The target is Replication factor A protein 3 from Candida, a subunit of the complex that binds single-stranded DNA. The binder is a 120-residue nanobody.

Target sequence: MSKIILIPSSLPQEYPDASISTPQRLRILAQVRQYIIHESTIIIDKVPTVTSQQSTPVKVDIFSGVVPGTIVNIDALYDGDTINPVEIYEVNGANFTPDNLQLIED

Starting nanobody: EVQLLESGGGEVQPGGSLRLSCAASGFTFSSNTMSWYRQAPGKQREWVSVIVNRGATHYAESVKGRFTISRDNAKNTLYLQMSSLRAEDTAVYYCAVGSHTPSHRVSPAWGQGTLVTVKP

Structure prediction before any mutation:
Amino acid sequence: MSKIILIPSSLPQEYPDASISTPQRLRILAQVRQYIIHESTIIIDKVPTVTSQQSTPVKVDIFSGVVPGTIVNIDALYDGDTINPVEIYEVNGANFTPDNLQLIED
Amino acid sequence: EVQLLESGGGEVQPGGSLRLSCAASGFTFSSNTMSWYRQAPGKQREWVSVIVNRGATHYAESVKGRFTISRDNAKNTLYLQMSSLRAEDTAVYYCAVGSHTPSHRVSPAWGQGTLVTVKP
């Protein structure tokens, strides 16, 4: 059904036409690197065991905290500038490989 | 404490219009993604629409073109303008804040809902 994004920092290149008026609804698999409590934000990046592609951390605003180190599946709206979670699911990503990523999709 | 209070529901003829409101308090409204969900009798709650703090919106295919989500950050209020209503739109409508549903943490906050009935 939907593509799973493995590199959060690649979204500007993958979706250059995304904007507030034409947002993209996406599923993102990522690892939480940091939770900044005072700002209600998390810093996410790729799950290293899933891909060796280059990635840089991305800041995401959240409503409720997520423990750093947690692997998350984010149902998000990308508006060309920010990743805006609609729902976030904690997943066990320790055994994820490229071959079994379809188990995350419905 | 997070509080969400929906209003504006009622009975309407097919093809009619209603505007739902959701008054929010207990959190920084302007910084948060807000959503509408609905639940018809005997069915699971379904997502209807979302608006993010920067203004981007997205809609379920079943309502696209007929419903418009909006927000007024100065009044801490979320809206759903419903037009061209059909019998299948009959449901209790809920507003929601939050994007995190971890297996061991709190779910998104929900209001009590407001009933929309579209008469046959």

The site on the target combines strand residues (Arg25, Leu77 and the stretch from Asn84 to Tyr89) with loop residues, including Ile20, Pro23, Phe63, Asp79 and Asp81. Numbering runs sequentially along each chain and follows no antibody scheme.

All structures and outcomes here are computed predictions, plausible but untested by experiment. Each variant is made from and compared with the reference, the best design so far.

## Variant 1

Q: Binder Ala56 in CDR2 rests on target Ile20 and Pro23. In CDR3, Gly98 grazes target Phe63 and Val86, while Arg105 has no lasting contact. How do A56V, G98D and R105D fare together?

A: The variant ranks far worse and cannot be placed reliably on the target. Crowding at position 56 or the two new acidic side chains could be responsible.

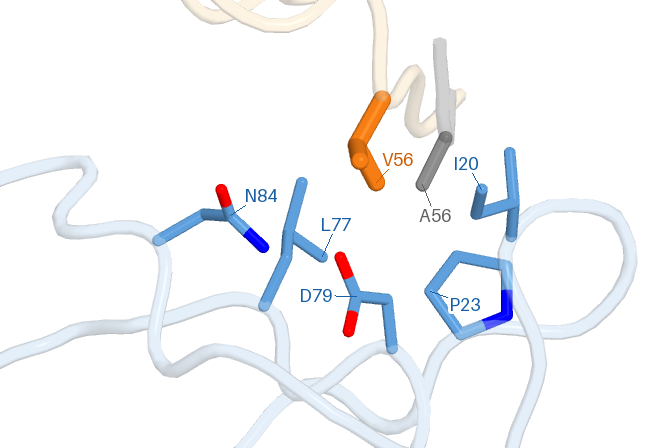
A56V, with the old side chain gray, the new one orange, and target residues, including Ile20 and Pro23, blue. Throughout, dashed lines are the polar contacts of just the one model drawn; some don't hold up in repeat predictions, and the text doesn't count them.

## Variant 2

Q: Binder Asn32 in CDR1 brushes target Ile62 and Phe63, and Ser99 in CDR3 lies against target Pro85, Val86 and Glu87. What follows from N32P with S99T?

A: It ranks worse, with an uncertain binding position. Proline may distort CDR1, or threonine's extra methyl may crowd the target strand.

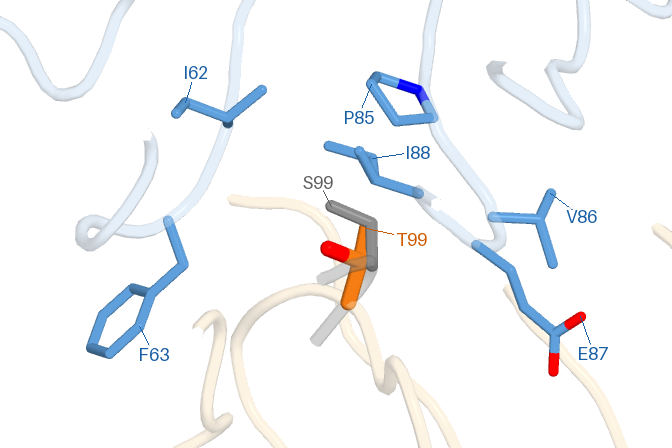
S99T with target Phe63 and Pro85 through Ile88.

## Variant 3

Q: In CDR3, Val97 sits against target Phe63, and Arg105 lacks a regular partner. What do V97I and R105E do?

A: The pair ranks far worse, leaving no dependable complex to inspect. Isoleucine may fit poorly, or glutamate may be repelled by the site's acidic residues.

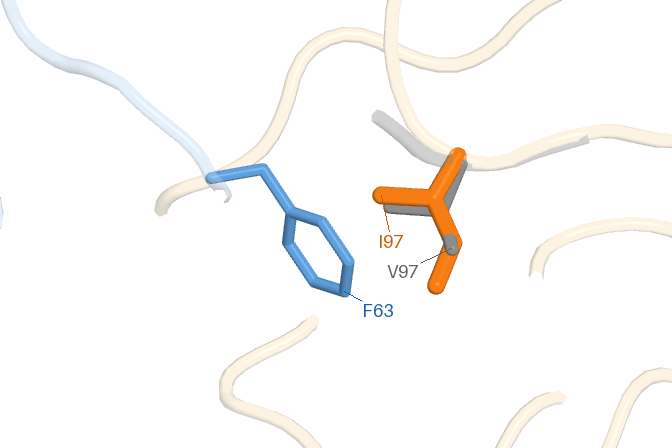
V97I and target Phe63, with the variant overlaid on the reference pose.

## Variant 4

Q: Thr33 in CDR1 skims target Asn84 and Pro85. In CDR3, Ser99 meets target Pro85 through Glu87, and Val106 just reaches target Ser64. Where do T33N, S99D and V106T leave the design?

A: It ranks far worse, and its placement is unclear. Aspartate near target Glu87 is a plausible cause, though no mutation is tested alone.

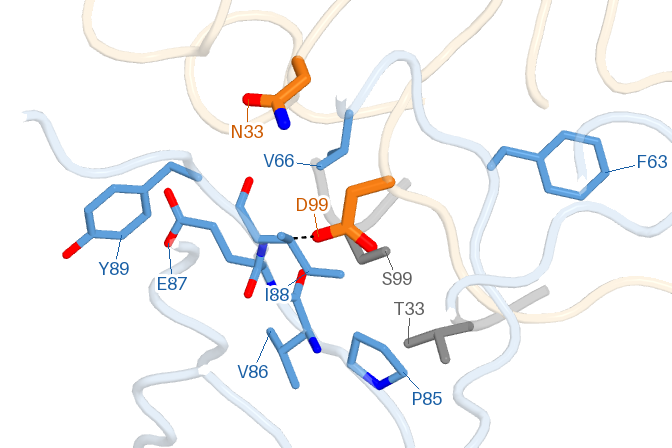
S99D and T33N with target Phe63 and Pro85 through Tyr89.

## Variant 5

Q: S99M and P102K alter CDR3, where Ser99 lies along target Pro85 through Glu87 and Pro102 lightly touches target Ile88. What is the result?

A: This variant ranks far worse, with no convincing docked arrangement. Methionine may need more room than serine, and losing proline may loosen the loop.

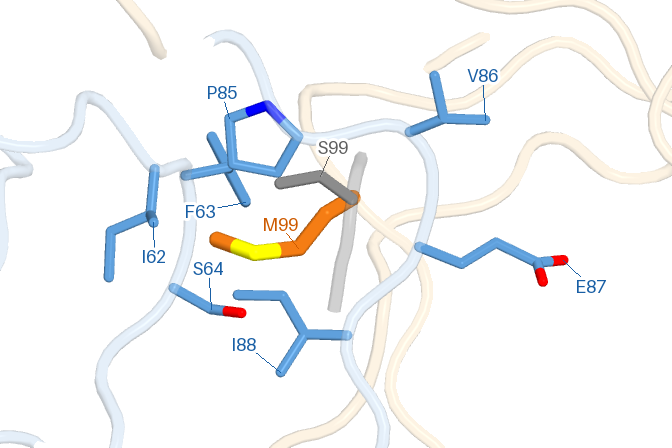
S99M with target Ile62 through Ser64 and Pro85 through Ile88.

## Variant 6

Q: Val52 in CDR2 contacts target Leu77 and Asn84, and His100 in CDR3 leans on target Ser64. How does V52T with H100L compare?

A: It ranks better and becomes the reference. Thr52, similar in shape to valine, keeps both contacts. Leu100 forms backbone-to-backbone hydrogen bonds with target Val86 and Ile88, suggesting that CDR3 settles better along the strand, although either mutation could contribute.

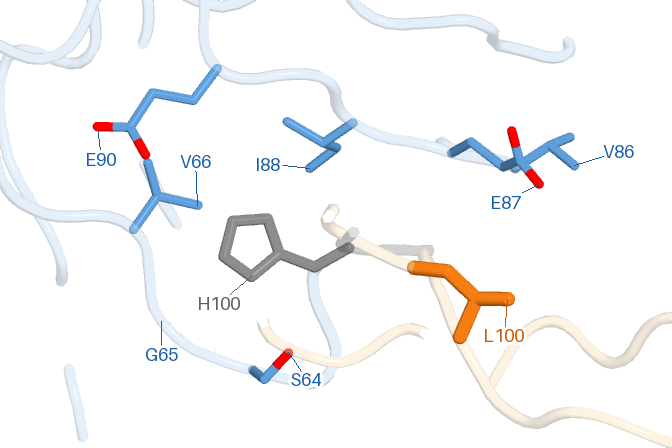
H100L with target Ser64, Val86, Glu87 and Ile88.

## Variant 7

Q: Binder Val97 rests on target Phe63, and Arg105 now grazes target Glu87 and Tyr89. What happens with V97K and R105E in CDR3?

A: The design ranks far worse, and no trustworthy pose emerges. Lysine probably suits an aromatic contact poorly, while glutamate may repel target Glu87.

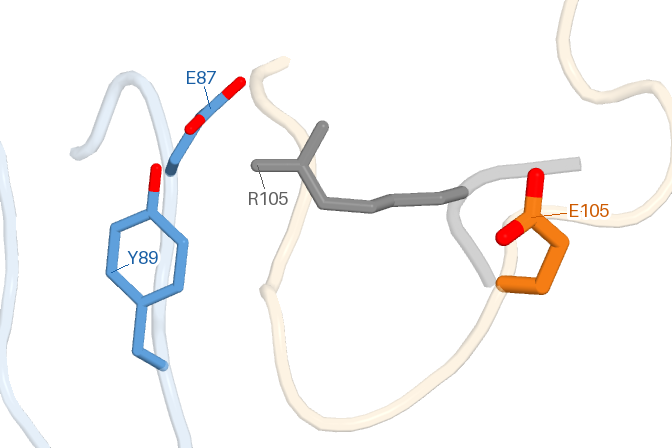
R105E with target Glu87 and Tyr89, overlaid on the reference pose.

## Variant 8

Q: In CDR3, Ser99 now contacts target Pro85 and Ile88, while the Leu100 backbone bonds to target Val86 and Ile88. How do S99T and L100F rank?

A: Together they rank worse. Thr99 keeps target Ile88 and gains a hydrogen bond to target Ser64, but Phe100 only skims target Glu87 through Tyr89. The lost backbone pairing may outweigh the new bond.

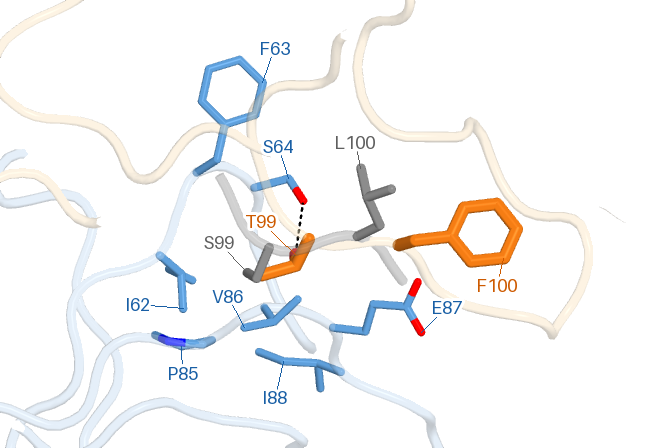
S99T and L100F with target Ser64 and Pro85 through Ile88.

## Variant 9

Q: His58 in CDR2 hydrogen-bonds to target Arg25 and lies against both it and target Leu77. Leu100 in CDR3 pairs with the backbone of target Val86 and Ile88. What comes of H58D with L100I?

A: The variant ranks better, and both mutations carry forward. Asp58 makes a salt bridge with target Arg25 and still contacts Leu77, while Ile100 touches the target strand only lightly. The charge pair is the likelier source of the gain, but it is not isolated.

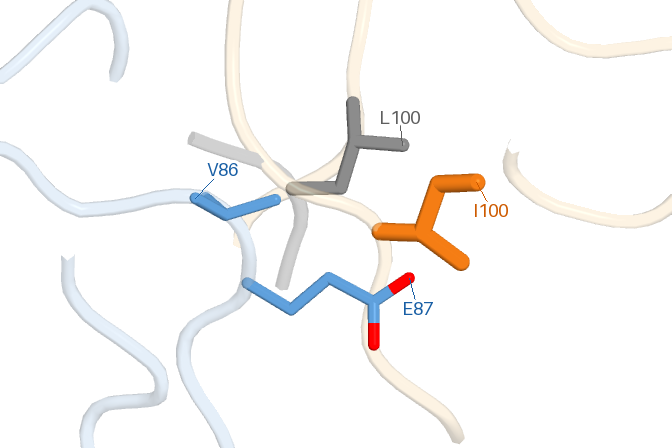
L100I with target Val86 and Glu87.

## Variant 10

Q: Thr57 in CDR2 brushes target Pro23 and Leu77, and Val97 in CDR3 meets target Phe63. What is the effect of T57Y and V97F?

A: The result ranks far worse. Both new rings keep the old partners, but binder Phe27 loses target Phe63 and binder Ser99 loses target Glu87. A larger residue at 97 may displace its neighbours.

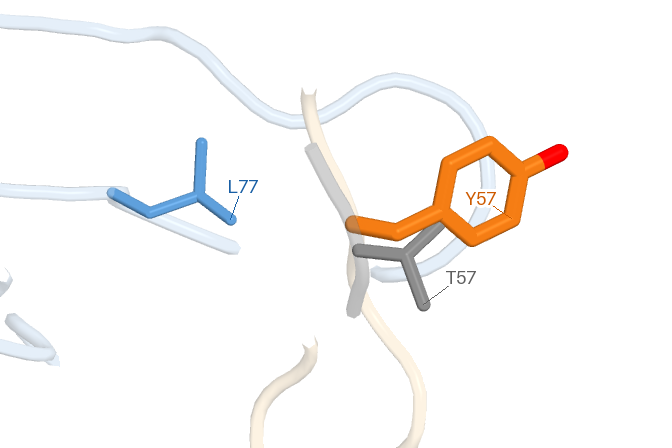
T57Y with target Leu77.

## Variant 11

Q: Thr52 in CDR2 sits on target Leu77 and Asn84, and Ser99 in CDR3 on target Glu87 and Ile88. How does the design respond to T52N and S99R?

A: It ranks far worse, without a reliable placement. Arginine could complement target Glu87 but may be too bulky here, and asparagine gives up the branched shape that valine and threonine share.

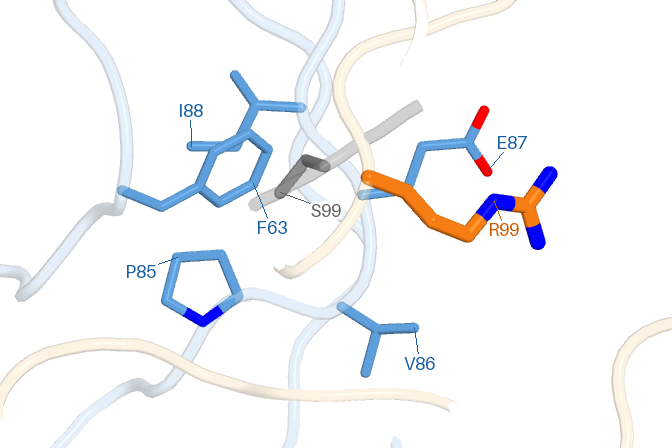
S99R with target Phe63 and Pro85 through Ile88.

## Variant 12

Q: Asn32 in CDR1 just reaches target Ile62 and Phe63, while Ala56 in CDR2 nestles against target Ile20 and Pro23. What do N32Y and A56E bring?

A: They rank far worse, and the complex is poorly defined. Glutamate would bring bulk and charge to a nonpolar patch near target Asp79, though tyrosine may also crowd CDR1.

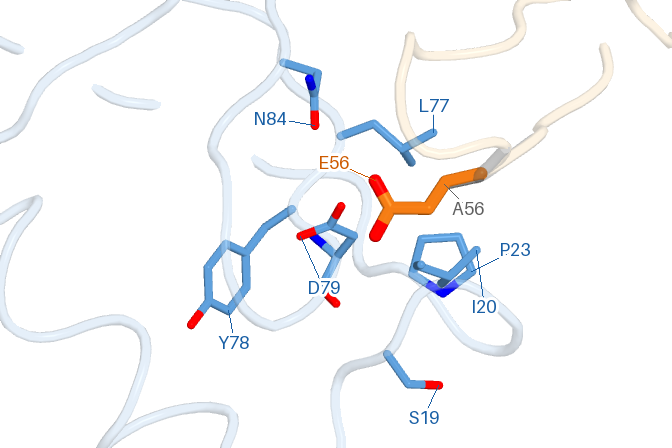
A56E with target Ile20, Pro23 and Asp79, overlaid on the reference pose.

## Variant 13

Q: Thr33 in CDR1 has slight contact with target Asn84 and Pro85, as does His104 in CDR3 with target Glu90. Where does T33D with H104G rank?

A: Far worse than the reference, with no clear binding position. Such light contacts do not explain the drop. Burying a charge or making CDR3 more flexible might.

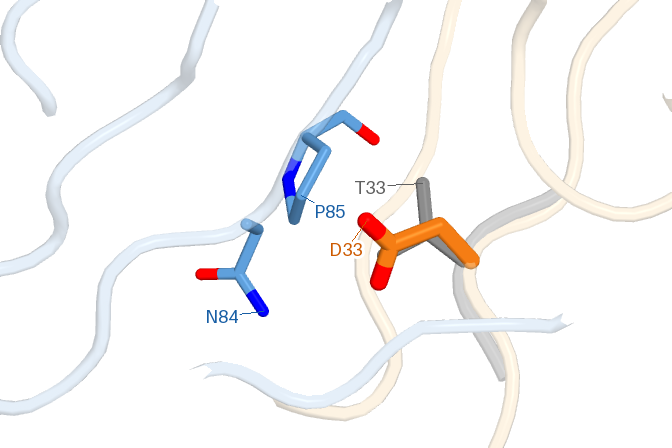
T33D with target Asn84 and Pro85, overlaid on the reference pose.

## Variant 14

Q: Arg54 in CDR2 lies on target Ile20 and forms salt bridges with target Asp79 and Asp81. Thr101 in CDR3 contacts target Ile88. How do R54P and T101V fare?

A: The combination ranks worse. Pro54 retains only target Ile20, while Val101 meets target Glu87 and Tyr89 and makes a backbone hydrogen bond with Ile88. These gains apparently cannot offset the missing salt bridges.

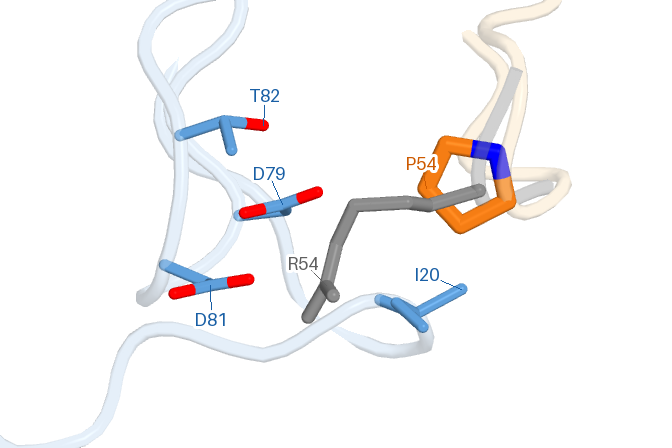
R54P with target Ile20, Asp79 and Asp81.

## Variant 15

Q: In CDR2, Arg54 pairs with target Asp79 and Asp81, and Asp58 with target Arg25. What follows from R54F and D58K?

A: The variant ranks far worse and has no credible pose. Phenylalanine cannot form salt bridges, and lysine would face the positive target Arg25, so both charge matches are probably lost.

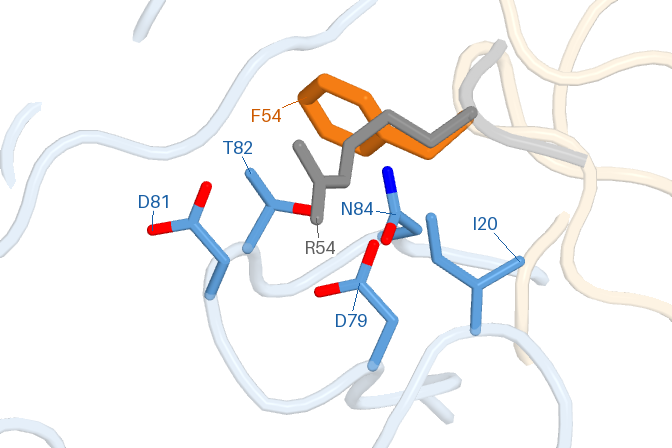
R54F with target Ile20, Asp79 and Asp81, overlaid on the reference pose.

## Variant 16

Q: Asn32 in CDR1 grazes target Ile62 and Phe63, and Val97 in CDR3 presses on that same Phe63. How does N32M with V97W compare?

A: It ranks worse. Trp97 keeps target Phe63 and Met32 brushes it, but binder Phe27 loses that contact and binder Pro102 loses target Tyr89. As with V97F, a large ring seems to disturb the surrounding fit.

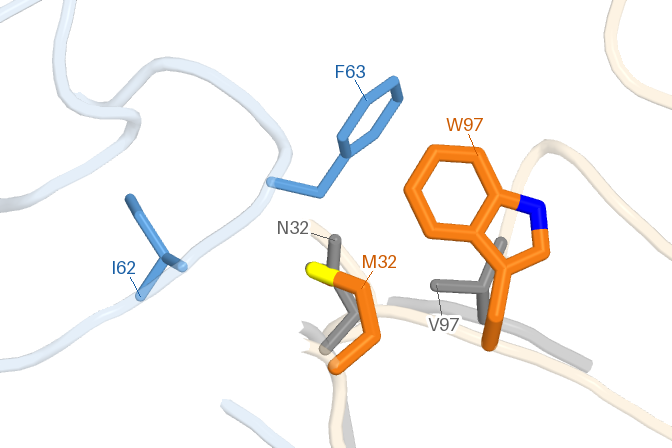
V97W and N32M with target Ile62 and Phe63.

## Variant 17

Q: In CDR3, Thr101 rests on target Ile88, His104 skims target Glu90, and Arg105 has no consistent partner. What happens with T101N, H104L and R105S?

A: This set ranks better and becomes the reference. Asn101 lightly touches target Ile88 and Tyr89, while Leu104 and Ser105 make no lasting contact. Binder Ile100 gains a backbone hydrogen bond with target Val86, so the benefit may come indirectly through loop shape.

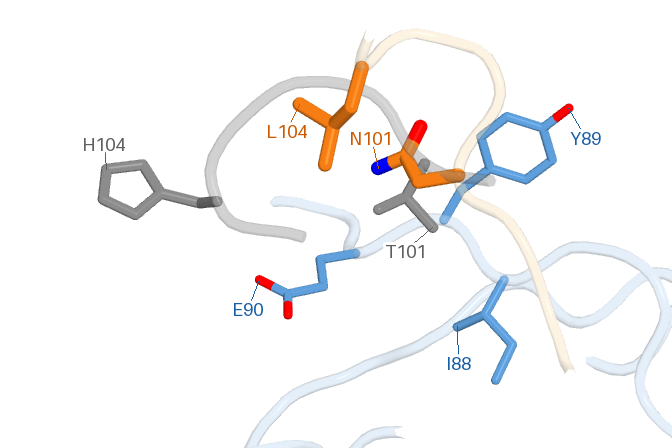
T101N and H104L with target Ile88, Tyr89 and Glu90.

## The resulting design

Variant 17 is the best overall. It carries V52T, H58D, H100I (by way of leucine), T101N, H104L and R105S, ranks far better than the start, and has a confidently predicted interface.

Final nanobody: EVQLLESGGGEVQPGGSLRLSCAASGFTFSSNTMSWYRQAPGKQREWVSVITNRGATDYAESVKGRFTISRDNAKNTLYLQMSSLRAEDTAVYYCAVGSINPSLSVSPAWGQGTLVTVKP

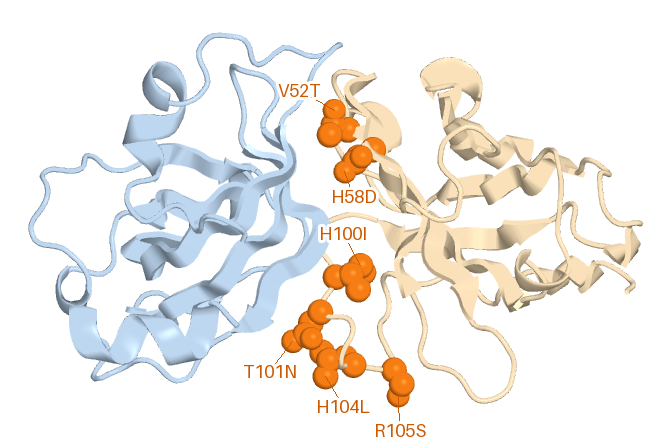
The final complex, with the target pale blue, the binder pale orange, and side chains that differ from the start as orange spheres.

## What this target wants

The predictions favor matched charges in CDR2: Arg54 facing target Asp79 and Asp81, and Asp58 facing target Arg25. Compact residues lie between them, with Ala56 on target Ile20 and Pro23 and Thr52 on target Asn84.

Target Phe63 is surrounded by binder Val2, Phe27, Asn32 and Val97. Along the target strand, the predictions favor a small Ser99 and an aliphatic residue at 100 whose backbone pairs with target Val86 and Ile88. Binder Pro102 rests on target Glu87 and Tyr89, binder Trp47 and Val50 cover target Val86, and binder Tyr37 hydrogen-bonds to target Glu87.

On the binder, the predictions disfavor larger residues at 56, 97 and 99, loss of the CDR2 salt bridges, and acidic residues at 33, 98, 99 or 105. Every variant combines mutations, so each of these preferences remains an inference.